# Antibody Fv against a ribosome hibernation promoting factor: interface notes

The target is the ribosome hibernation promoting factor from a Nitrospirota bacterium, possibly one domain of it. Proteins of this family help bacteria keep idle ribosomes in a dormant state.

Target sequence: MNVIITGRHMELTENLKKYAEEKMKKFNKYSGNITEATVTLGVEKYRHKAEVLLKINGMQIQAESITGEMYSSIDDVVEKLEHPIR

The binder is an antibody Fv, a heavy-chain and a light-chain variable domain. Nobody has made or tested any of these binders; structures and binding effects alike are computed. Residues are numbered sequentially along each chain.

Starting design, heavy chain then light chain: VH: EVQLVESGGGLVKPGGSLKLSCAASGFFFKFLGMSWVRQTPEKRLEWVATISNDGSKKYYPDSVKGRFTISRDNAKNSLYLQMSSLRSEDTAMYYCARNFYLGDKIKGLHYWGQGTSVTVSS VL: EIVLTQSPALMAASPGEKVTITCSVSLSVSTENLFWYQQKSETSPKPWIYGASNLASGVPVRFSGSGSGTSYSLTISSMEAEDAATYYCQQSESKRFTFGGGTKLEIK

This is the structural model for those sequences.
């Protein structure tokens, strides 16, 4: 699985990048067959948006979450992705 | 979903010791700093301790420094608070909390557990 | 130590009434270090306003926060029964947290 983590209007800390990468790796172990995950993390004022685009089984699945804190936005967006895949 | 479950509270005499535990789930515990906060019977909130994600940095207010030790076991997704030389003013509900980050800076407390009750009384 | 003083300690408001709760800080803090928490009976506190003026997830838009330096406030534009709770301000300057004494807000 290829994981791409991108910052939009923010700097990615090493810890935040690794957190997002580990979330995608664990999700792939559970779901399987993900070829690429693009995670875009962005801040606009104090809105912390986590957006994920998955390439799985020749399809694309997208979800996003906005919270006041980026780690929680990453947690939430992955939870949203679990419903469509199952 | 993020869940924090505290345990280990109880009744203890002044001068005694107690170790609190917090079981974390729903997130990758080893990446996030954690804190203990207590609420007194008078409903005041008091910060007690903070620990970095890898356990290398620990912070305490003067009121508990030297008596309380925060620690974590990232392999067990567990946070601990070792309390010693307990006083009646340490009587409180003790909450485990995941730190709230803005950037890489700790600014507040995001998710709180249900709490575990500690009573220090003769 | 930075001391936070909330006013009033206790108040009641009728539905639809505007509510303002203040938090006075003994030393100037940056706005990013000022939080508000809501706590309802028999539950743990939860973030309500972060960075002085930003609503946490799920917080109704009738809530707002403002202030800078040593003076901060939480405002409810139109009181609703579900807003009855205790509100705490908190500062995090220099990685040390202190909390206000709380404001218990009741519905009339």
């Amino acid at each position: 699985m290829n994981v791409i983590i991108t910052g939009r209007h923010m700097e990615l800390t090493e810890n935040l990048k690794k957190y997002a990468e580990e979330k995608m790796k664990k999700f792939n172990k559970y779901s399987g067959n993900i070829t690429e995950a693009t995670v875009t993390l962005g801040v606009e004022k104090y809105r912390h948006k986590a957006e994920v685009l998955l390439k799985i089984n020749g399809m694309q699945i997208q979800a996003e979450s906005i919270t006041g804190e980026m780690y929680s936005s990453i947690d939430d967006v992955v939870e949203k992705l679990e419903h469509p895949i199952r | 979903e993020v869940q924090l479950v505290e345990s280990g509270g109880g009744l203890v005499k002044p001068g005694g010791s107690l170790k609190l535990s917090c079981a974390a789930s729903g997130f990758f515990f080893k990446f996030l700093g954690m804190s203990w906060v207590r609420q007194t019977p008078e409903k005041r909130l008091e910060w007690v301790a903070t620990i970095s994600n890898d356990g290398s940095k620990k912070y305490y207010p003067d009121s508990v420094k030297g008596r309380f030790t925060i620690s974590r076991d990232n392999a067990k997704n567990s946070l601990y608070l070792q309390m010693s030389s307990l006083r009646s003013e340490d009587t409180a509900m003790y909450y485990c909390a995941r730190n709230f980050y803005l950037g890489d800076k700790i600014k507040g407390l995001h998710y709180w557990g249900q709490g575990t009750s500690v009573t220090v009384s003769s | 130590e930075i001391v936070l003083t909330q006013s009033p300690a206790l108040m009641a408001a009728s539905p639809g009434e505007k509510v303002t709760i203040t938090c006075s800080v003994s030393l100037s803090v940056s706005t990013e270090n000022l939080f508000w928490y809501q706590q309802k009976s028999e539950t743990s506190p939860k973030p309500w306003i972060y960075g002085a003026s930003n609503l946490a997830s799920g917080v109704p838009v009738r809530f707002s926060g403002s202030g800078s330096g040593t003076s901060y406030s939480l405002t409810i534009s139109s009181m609703e029964a579900e807003d009855a709770a205790t509100y705490y301000c908190q500062q995090s300057e220099s990685k040390r947290f202190t909390f206000g004494g709380g404001t218990k807000l009741e519905i009339k």

## How the starting design sits

The heavy chain does most of the work. In CDR-H1, Phe28 and Phe31 lie against a helical stretch of the target that offers Lys18, Tyr19, Glu22, Lys23 and Lys26, and the backbone of Phe31 hydrogen-bonds to target Asn15. Heavy-chain Leu32 touches target Tyr71, and Asn53 in CDR-H2 hydrogen-bonds to target Asn15.

CDR-H3 covers a second patch. Arg98 forms a salt bridge with target Asp75, Phe100 and Tyr101 sit around target Gly68, Glu69 and Tyr71, Asp104 meets target Thr13, and Tyr111 meets target Ser72. The light chain adds Tyr50 and Asn54, both near target Tyr46.

This design is the first current lead. Each candidate below is compared with the lead of its moment, and replaces it only where the text says so.

## Heavy-chain Phe31→Met

The way I see it, Phe31→Met is a predicted non-event for binding, and the current lead stays. Phe31 lies in CDR-H1 against target Lys18, Tyr19 and Glu22. Met31 touches the same three residues and keeps the backbone hydrogen bond to target Asn15, while neighboring Leu32 picks up target Tyr19. Methionine is also large and nonpolar, which probably explains why it can stand in for the aromatic ring.

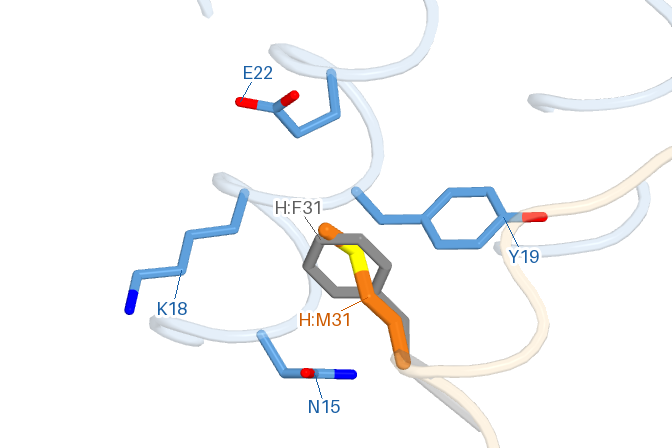
Close-up of heavy-chain Phe31→Met with target Asn15, Lys18, Tyr19 and Glu22; the old side chain is gray, the new one orange and the target's residues blue. The close-ups each come from a single predicted structure, whose polar contacts are dashed; the text counts only contacts that most of the models share.

## Light-chain Ser57→Ile

Under Ser57→Ile, the interface with the target is predicted to become neither stronger nor weaker, so the lead is unchanged. Ser57, in CDR-L2, only grazes target Ile66 and Thr67. Ile57 makes firmer contact with target Thr67, but heavy-chain Tyr101 loses its side-chain contact with target Glu69 and Asp104 loses target Thr13. The small local gain may be offset by those losses.

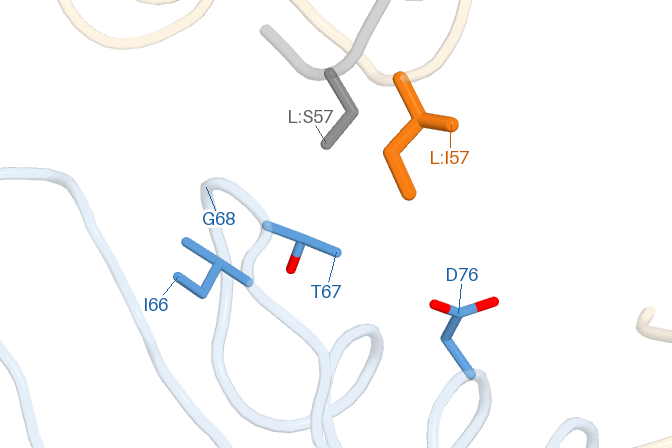
Close-up of light-chain Ser57→Ile with target Ile66, Thr67, Gly68 and Asp76.

## Heavy-chain Leu32→Trp

Tagged Leu32→Trp; the binder now binds the target far less readily, by prediction, and the lead stays. Leu32 sits in CDR-H1 and touches target Tyr71. With Trp32 the model gives no binding pose reliable enough to read, so there are no new contacts to compare. Tryptophan is much bulkier than leucine, and lack of room is a possible reason, though the contacts cannot confirm it.

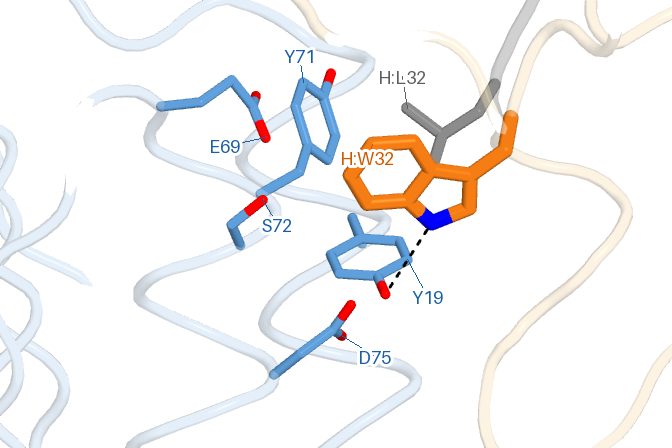
Close-up of heavy-chain Leu32→Trp with target Tyr19, Glu69, Tyr71, Ser72 and Asp75.

## Heavy-chain Phe31→Tyr

Per the model, binding after Phe31→Tyr, relative to the current lead, moves neither up nor down, and the lead is kept. Tyr31 holds everything Phe31 had: the backbone hydrogen bond to target Asn15 and the contacts with target Lys18, Tyr19 and Glu22. It adds contact with target Asn15 and a hydrogen bond to target Glu22, while Leu32 gains target Tyr19. The extra polar bond brings no predicted benefit, perhaps because it costs the tyrosine some contact with water.

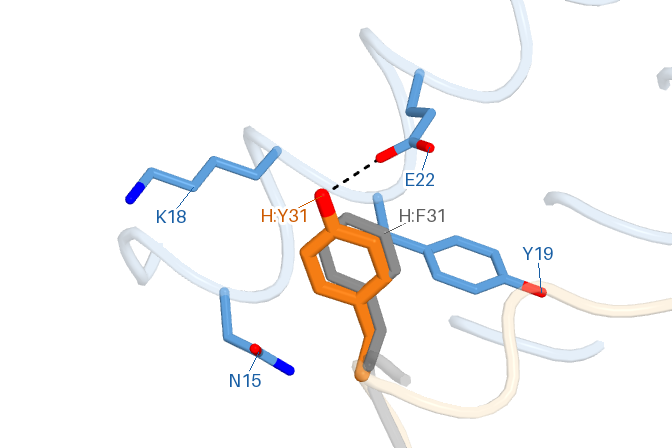
Close-up of heavy-chain Phe31→Tyr with target Asn15, Lys18, Tyr19 and Glu22.

## Heavy-chain Phe28→Leu

The way I see it, Phe28→Leu is a large predicted gain for binding, and this candidate becomes the current lead. Phe28, in CDR-H1, lies against target Tyr19, Glu22, Lys23 and Lys26. Leu28 touches the same four residues, and its backbone now hydrogen-bonds to target Tyr19; Leu32 also reaches target Tyr19. The smaller side chain may let the loop settle closer to the target without giving up nonpolar contact.

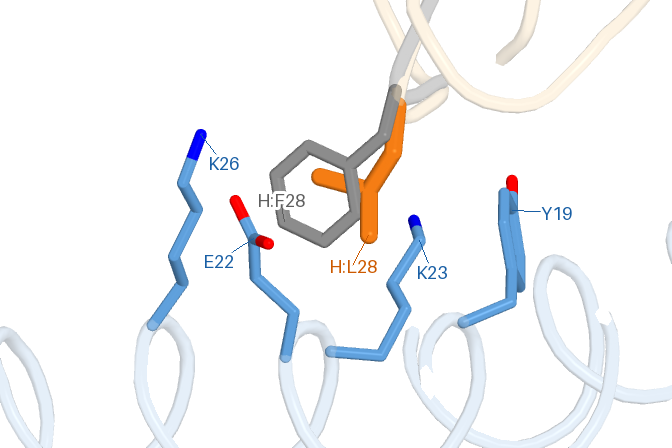
Close-up of heavy-chain Phe28→Leu with target Tyr19, Glu22, Lys23 and Lys26.

## Heavy-chain Leu32→Tyr

Under Leu32→Tyr, the interface with the target is predicted to become much weaker, so the lead with Leu28 stands. In that lead, Leu32 touches target Tyr19 and Tyr71. The model cannot place the Tyr32 candidate with any confidence, so its contacts are unknown. Tyrosine is larger and more polar than leucine, and either property could be the problem here.

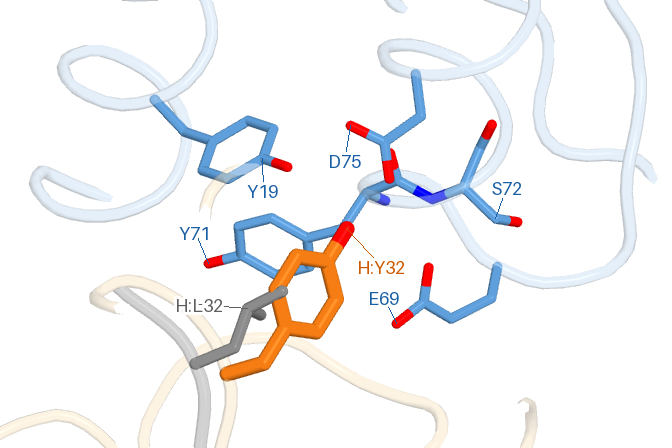
Close-up of heavy-chain Leu32→Tyr, the variant laid onto the earlier design's pose, with target Tyr19, Glu69, Tyr71, Ser72 and Asp75.

## Heavy-chain Tyr101→Phe

Tagged Tyr101→Phe; the binder now binds the target less readily, by prediction, and the lead is not replaced. Tyr101, in CDR-H3, touches target Glu69 and Tyr71, and its backbone hydrogen-bonds to target Glu69. Phe101 keeps only target Tyr71. The substitution removes just a hydroxyl group, yet the whole link to Glu69 goes, backbone bond included; that loss is the likeliest reason for the drop.

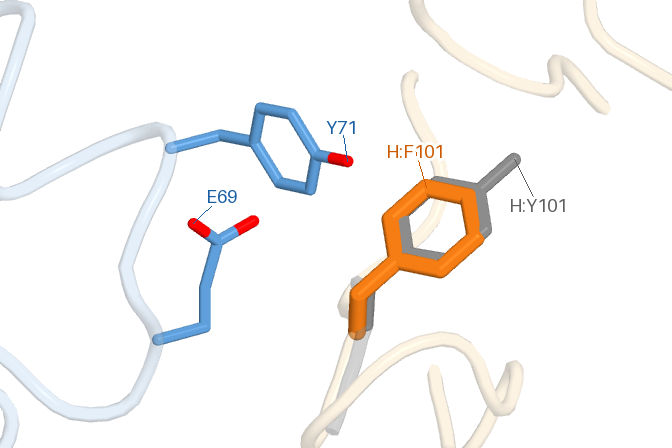
Close-up of heavy-chain Tyr101→Phe with target Glu69 and Tyr71.

## Heavy-chain Phe31→Glu

Per the model, binding after Phe31→Glu, relative to the current lead, moves sharply downward, and the lead stays. Phe31 touches target Asn15, Lys18, Tyr19 and Glu22, with a backbone hydrogen bond to Asn15. Glu31 gains a salt bridge with target Lys18 but sits close to target Glu22, a like charge, and the backbone bond is gone. Heavy-chain Asn53 also loses its hydrogen bond to target Asn15, while Asp104 gains one to target Thr13. One salt bridge probably does not repay the lost nonpolar contact and the repulsion.

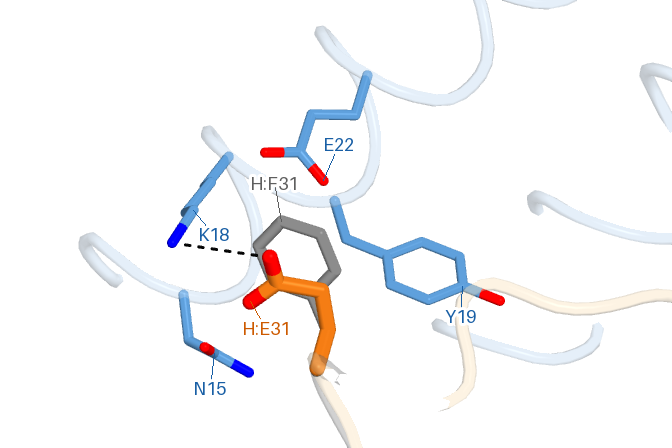
Close-up of heavy-chain Phe31→Glu with target Asn15, Lys18, Tyr19 and Glu22.

## Heavy-chain Asp104→Asn

The way I see it, Asp104→Asn is a predicted loss for binding, and the lead holds. Asp104, in CDR-H3, touches target Thr13, and Asn104 still does. The changes lie elsewhere: Leu28 loses its backbone hydrogen bond to target Tyr19 and Tyr111 loses target Ser72, while light-chain Glu32 gains target Tyr46. The substitution removes a negative charge at nearly constant size, so the charge may matter, though no contact at position 104 shows how.

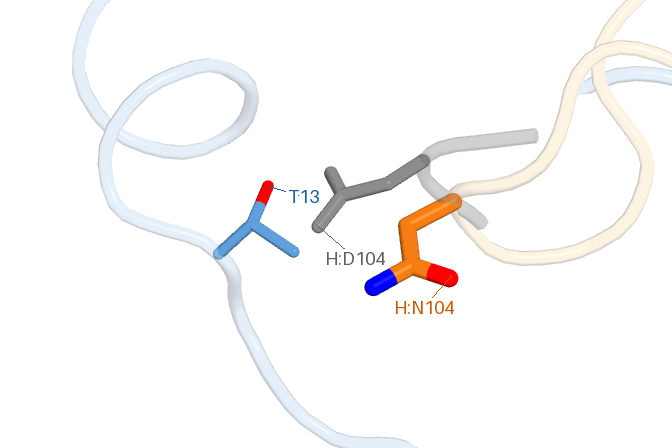
Close-up of heavy-chain Asp104→Asn with target Thr13.

## Heavy-chain Phe31→Ser

Under Phe31→Ser, the interface with the target is predicted to become weaker, and the lead carries on. Ser31 keeps the backbone hydrogen bond to target Asn15, but its side chain reaches only target Tyr19; the contacts with Asn15, Lys18 and Glu22 are lost. Serine is small and polar, so the likely cause is the nonpolar surface it cannot supply.

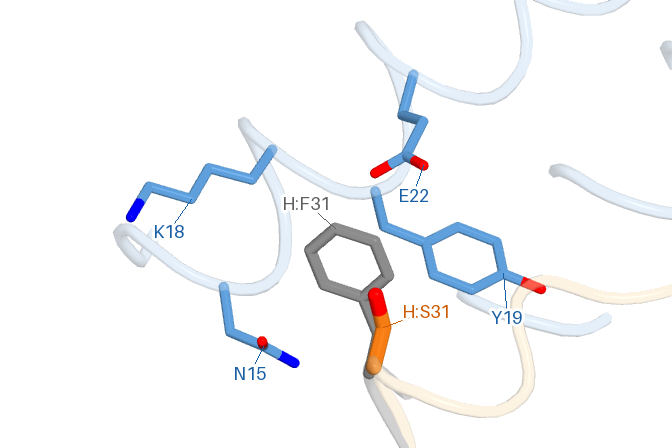
Close-up of heavy-chain Phe31→Ser with target Asn15, Lys18, Tyr19 and Glu22.

## Heavy-chain Phe100→Asp

Tagged Phe100→Asp; the binder now binds the target less readily, by prediction, and the lead remains. Phe100, in CDR-H3, lies against target Gly68 and Glu69. Asp100 keeps only Glu69, where two negative charges now sit close together, a probable cause of the loss.

The rest of the interface shifts too. Leu28 loses its backbone bond to target Tyr19, and light-chain Tyr50 and Asn54 lose contacts with target Tyr46. In return, heavy-chain Val2, Gly26 and His110 gain target Asp75, Lys23 and Ser72 respectively.

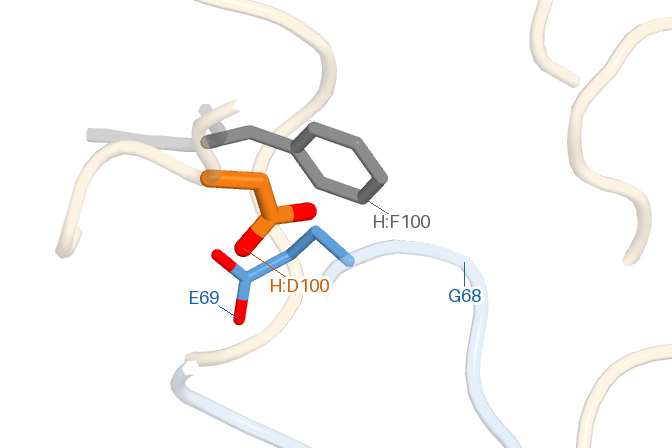
Close-up of heavy-chain Phe100→Asp with target Gly68 and Glu69.

## Heavy-chain Leu28→Trp

Per the model, binding after Leu28→Trp, relative to the current lead, moves sharply downward, and the lead is kept. Leu28 touches target Tyr19, Glu22, Lys23 and Lys26 and holds a backbone hydrogen bond to Tyr19. For Trp28 the predicted pose is too uncertain to yield contacts. The added bulk may not fit, but that is a guess from size alone.

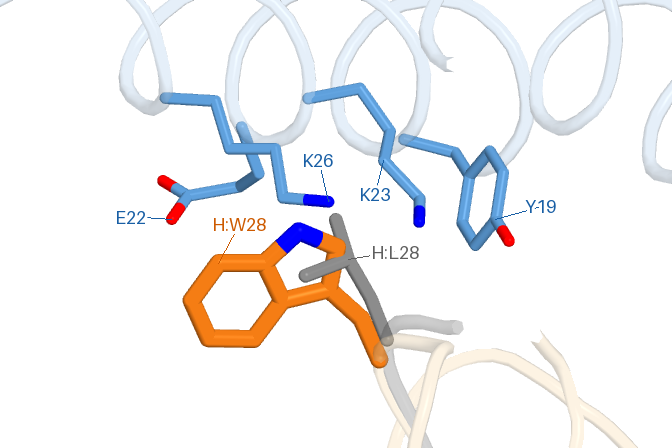
Close-up of heavy-chain Leu28→Trp with target Tyr19, Glu22, Lys23 and Lys26.

## Light-chain Ser57→Asn

The way I see it, Ser57→Asn is a predicted non-event for binding, and the lead does not change. Ser57 makes only marginal contact with target Ile66 and Thr67; Asn57 makes marginal contact with Ile66 alone. With so little interaction before or after, the side chain here probably has little influence.

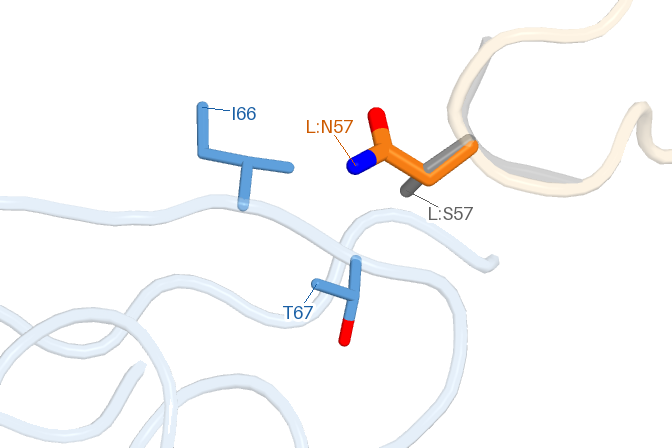
Close-up of light-chain Ser57→Asn with target Ile66 and Thr67.

## Heavy-chain Leu28→Met

Under Leu28→Met, the interface with the target is predicted to become much weaker, and the lead survives. Met28 touches the same target residues as Leu28: Tyr19, Glu22, Lys23 and Lys26. What disappears is the backbone hydrogen bond to target Tyr19, along with Phe31's contact with target Asn15. Since the side-chain contacts are unchanged, the lost backbone bond is the most plausible reason.

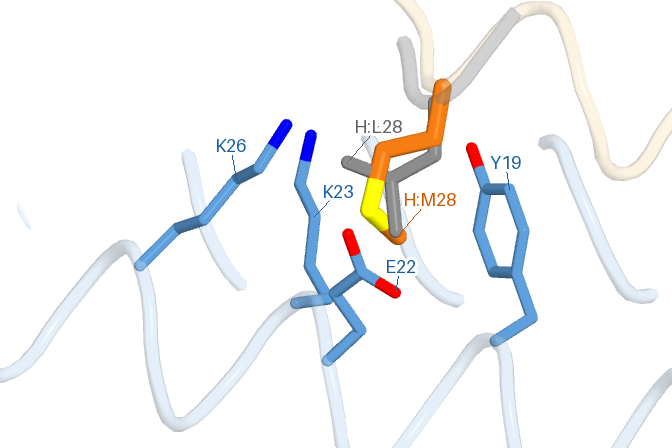
Close-up of heavy-chain Leu28→Met with target Tyr19, Glu22, Lys23 and Lys26.

## Heavy-chain Asp104→Leu

Tagged Asp104→Leu; the binder now binds the target far less readily, by prediction, and the lead stays. Leu104 leaves target Thr13 for the nonpolar Met10, Leu16 and Met70. Gly103 gains a backbone hydrogen bond to target His48, and light-chain Glu32 gains Tyr46. However, Leu28 loses its backbone bond to target Tyr19 and its contact with Lys26, and Tyr111 loses Ser72. The new nonpolar contacts seem not to make up for what the rest of the heavy chain gives up.

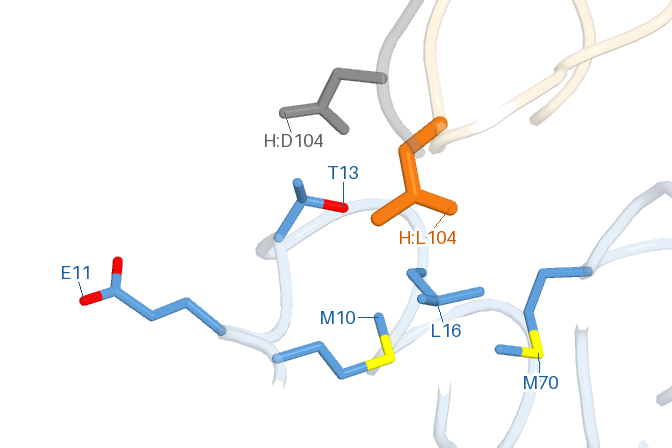
Close-up of heavy-chain Asp104→Leu, the old binder laid onto the new pose, with target Met10, Glu11, Thr13, Leu16 and Met70.

## Heavy-chain Leu32→Trp, again

Per the model, binding after Leu32→Trp, relative to the current lead, moves sharply downward, and the lead is retained. The same substitution was made earlier with Phe28 beside it; here the neighbor is Leu28, and Leu32 touches target Tyr19 as well as Tyr71. Again the model offers no dependable pose. The smaller neighbor does not rescue tryptophan, which is consistent with a site too tight for it.

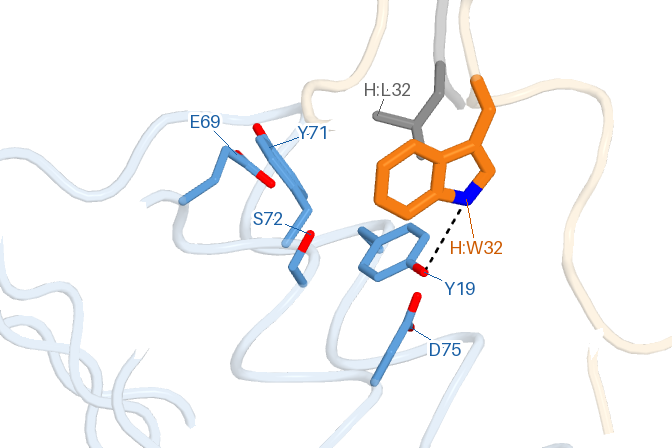
Close-up of heavy-chain Leu32→Trp with target Tyr19, Glu69, Tyr71, Ser72 and Asp75.

## Light-chain Tyr50→Asn

The way I see it, Tyr50→Asn is a predicted gain for binding, and this candidate becomes the current lead, carrying heavy-chain Leu28 and light-chain Asn50. Tyr50, a framework residue, touches target Tyr46 and Gly68, and its side chain hydrogen-bonds to the backbone of Tyr46. Asn50 has no lasting contact with the target. Meanwhile heavy-chain Asp104 gains a hydrogen bond to target Thr13 and His110 gains one to Ser72. The smaller side chain may let the heavy chain sit better, but the contacts do not fully explain the gain.

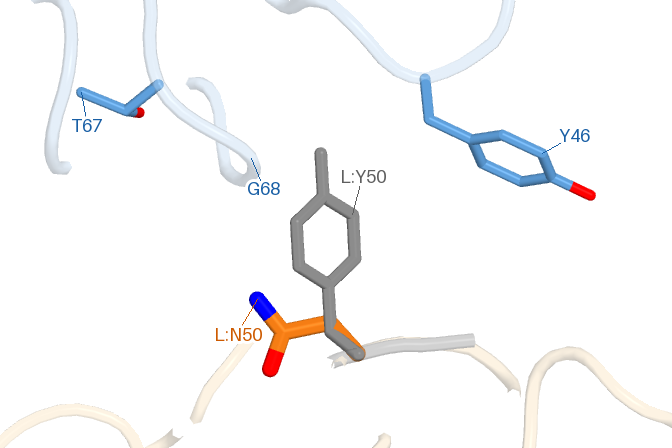
Close-up of light-chain Tyr50→Asn with target Tyr46, Thr67 and Gly68.

## Heavy-chain Phe31→Tyr, again

Under Phe31→Tyr, the interface with the target is predicted to become neither stronger nor weaker, so the lead stays as it is. Tyr31 repeats all of Phe31's contacts, including the backbone hydrogen bond to target Asn15, and adds a hydrogen bond to target Glu22. As before, the extra bond appears to bring no net benefit.

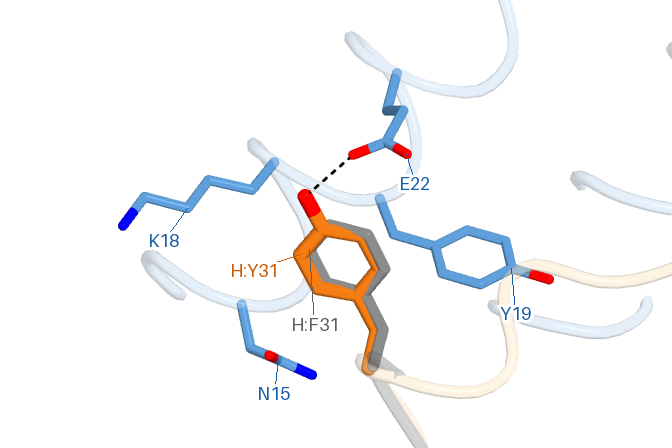
Close-up of heavy-chain Phe31→Tyr with target Asn15, Lys18, Tyr19 and Glu22.

## The best design

The overall best is the starting design with heavy-chain Phe28→Leu/light-chain Tyr50→Asn. It is predicted to bind far better than the start, and its modelled interface is confident. Besides the contacts already described, heavy-chain Lys30 pairs with target Glu22, and Arg98 forms salt bridges with both Glu69 and Asp75.

Best design, heavy chain then light chain: VH: EVQLVESGGGLVKPGGSLKLSCAASGFLFKFLGMSWVRQTPEKRLEWVATISNDGSKKYYPDSVKGRFTISRDNAKNSLYLQMSSLRSEDTAMYYCARNFYLGDKIKGLHYWGQGTSVTVSS VL: EIVLTQSPALMAASPGEKVTITCSVSLSVSTENLFWYQQKSETSPKPWINGASNLASGVPVRFSGSGSGTSYSLTISSMEAEDAATYYCQQSESKRFTFGGGTKLEIK

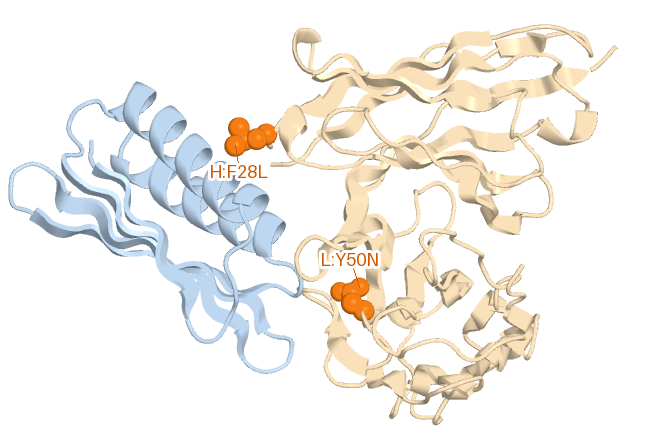
The whole final complex, with the target pale blue, the binder pale orange, and the side chains that differ from the start as orange spheres.

## What this target wants from a binder

The predictions favor a heavy-chain-led interface, with CDR-H1 on the helical face around target Tyr19 and CDR-H3 around target Glu69, Tyr71 and Ser72.

At heavy-chain 28, they favor leucine. Phenylalanine and methionine reach the same target residues but lack the backbone hydrogen bond to Tyr19, and tryptophan fares badly. At 32, leucine is again preferred; both larger aromatics tried there do much worse. At 31, the need is for a large, mostly nonpolar side chain: phenylalanine, tyrosine and methionine come out level, although methionine was tried only beside Phe28. Serine is too small, and glutamate meets target Glu22.

In CDR-H3, the predictions favor tyrosine at 101, an aromatic rather than an acid at 100, and aspartate at 104. The reason for that last preference is unclear, since both replacements also disturb contacts elsewhere. Arg98 suits the acidic pair Glu69 and Asp75, though it was never varied.

The light chain matters less in these models. Position 57 tolerates serine, asparagine and isoleucine alike, and at position 50 a small asparagine beats a tyrosine that makes more contacts.

What to avoid follows from this: negative charge near target Glu22 or Glu69, extra bulk at heavy-chain 28 or 32, and judging a substitution by its own contacts alone. Several losses here come with the disappearance of the Leu28 backbone bond, even when the substitution is far from it.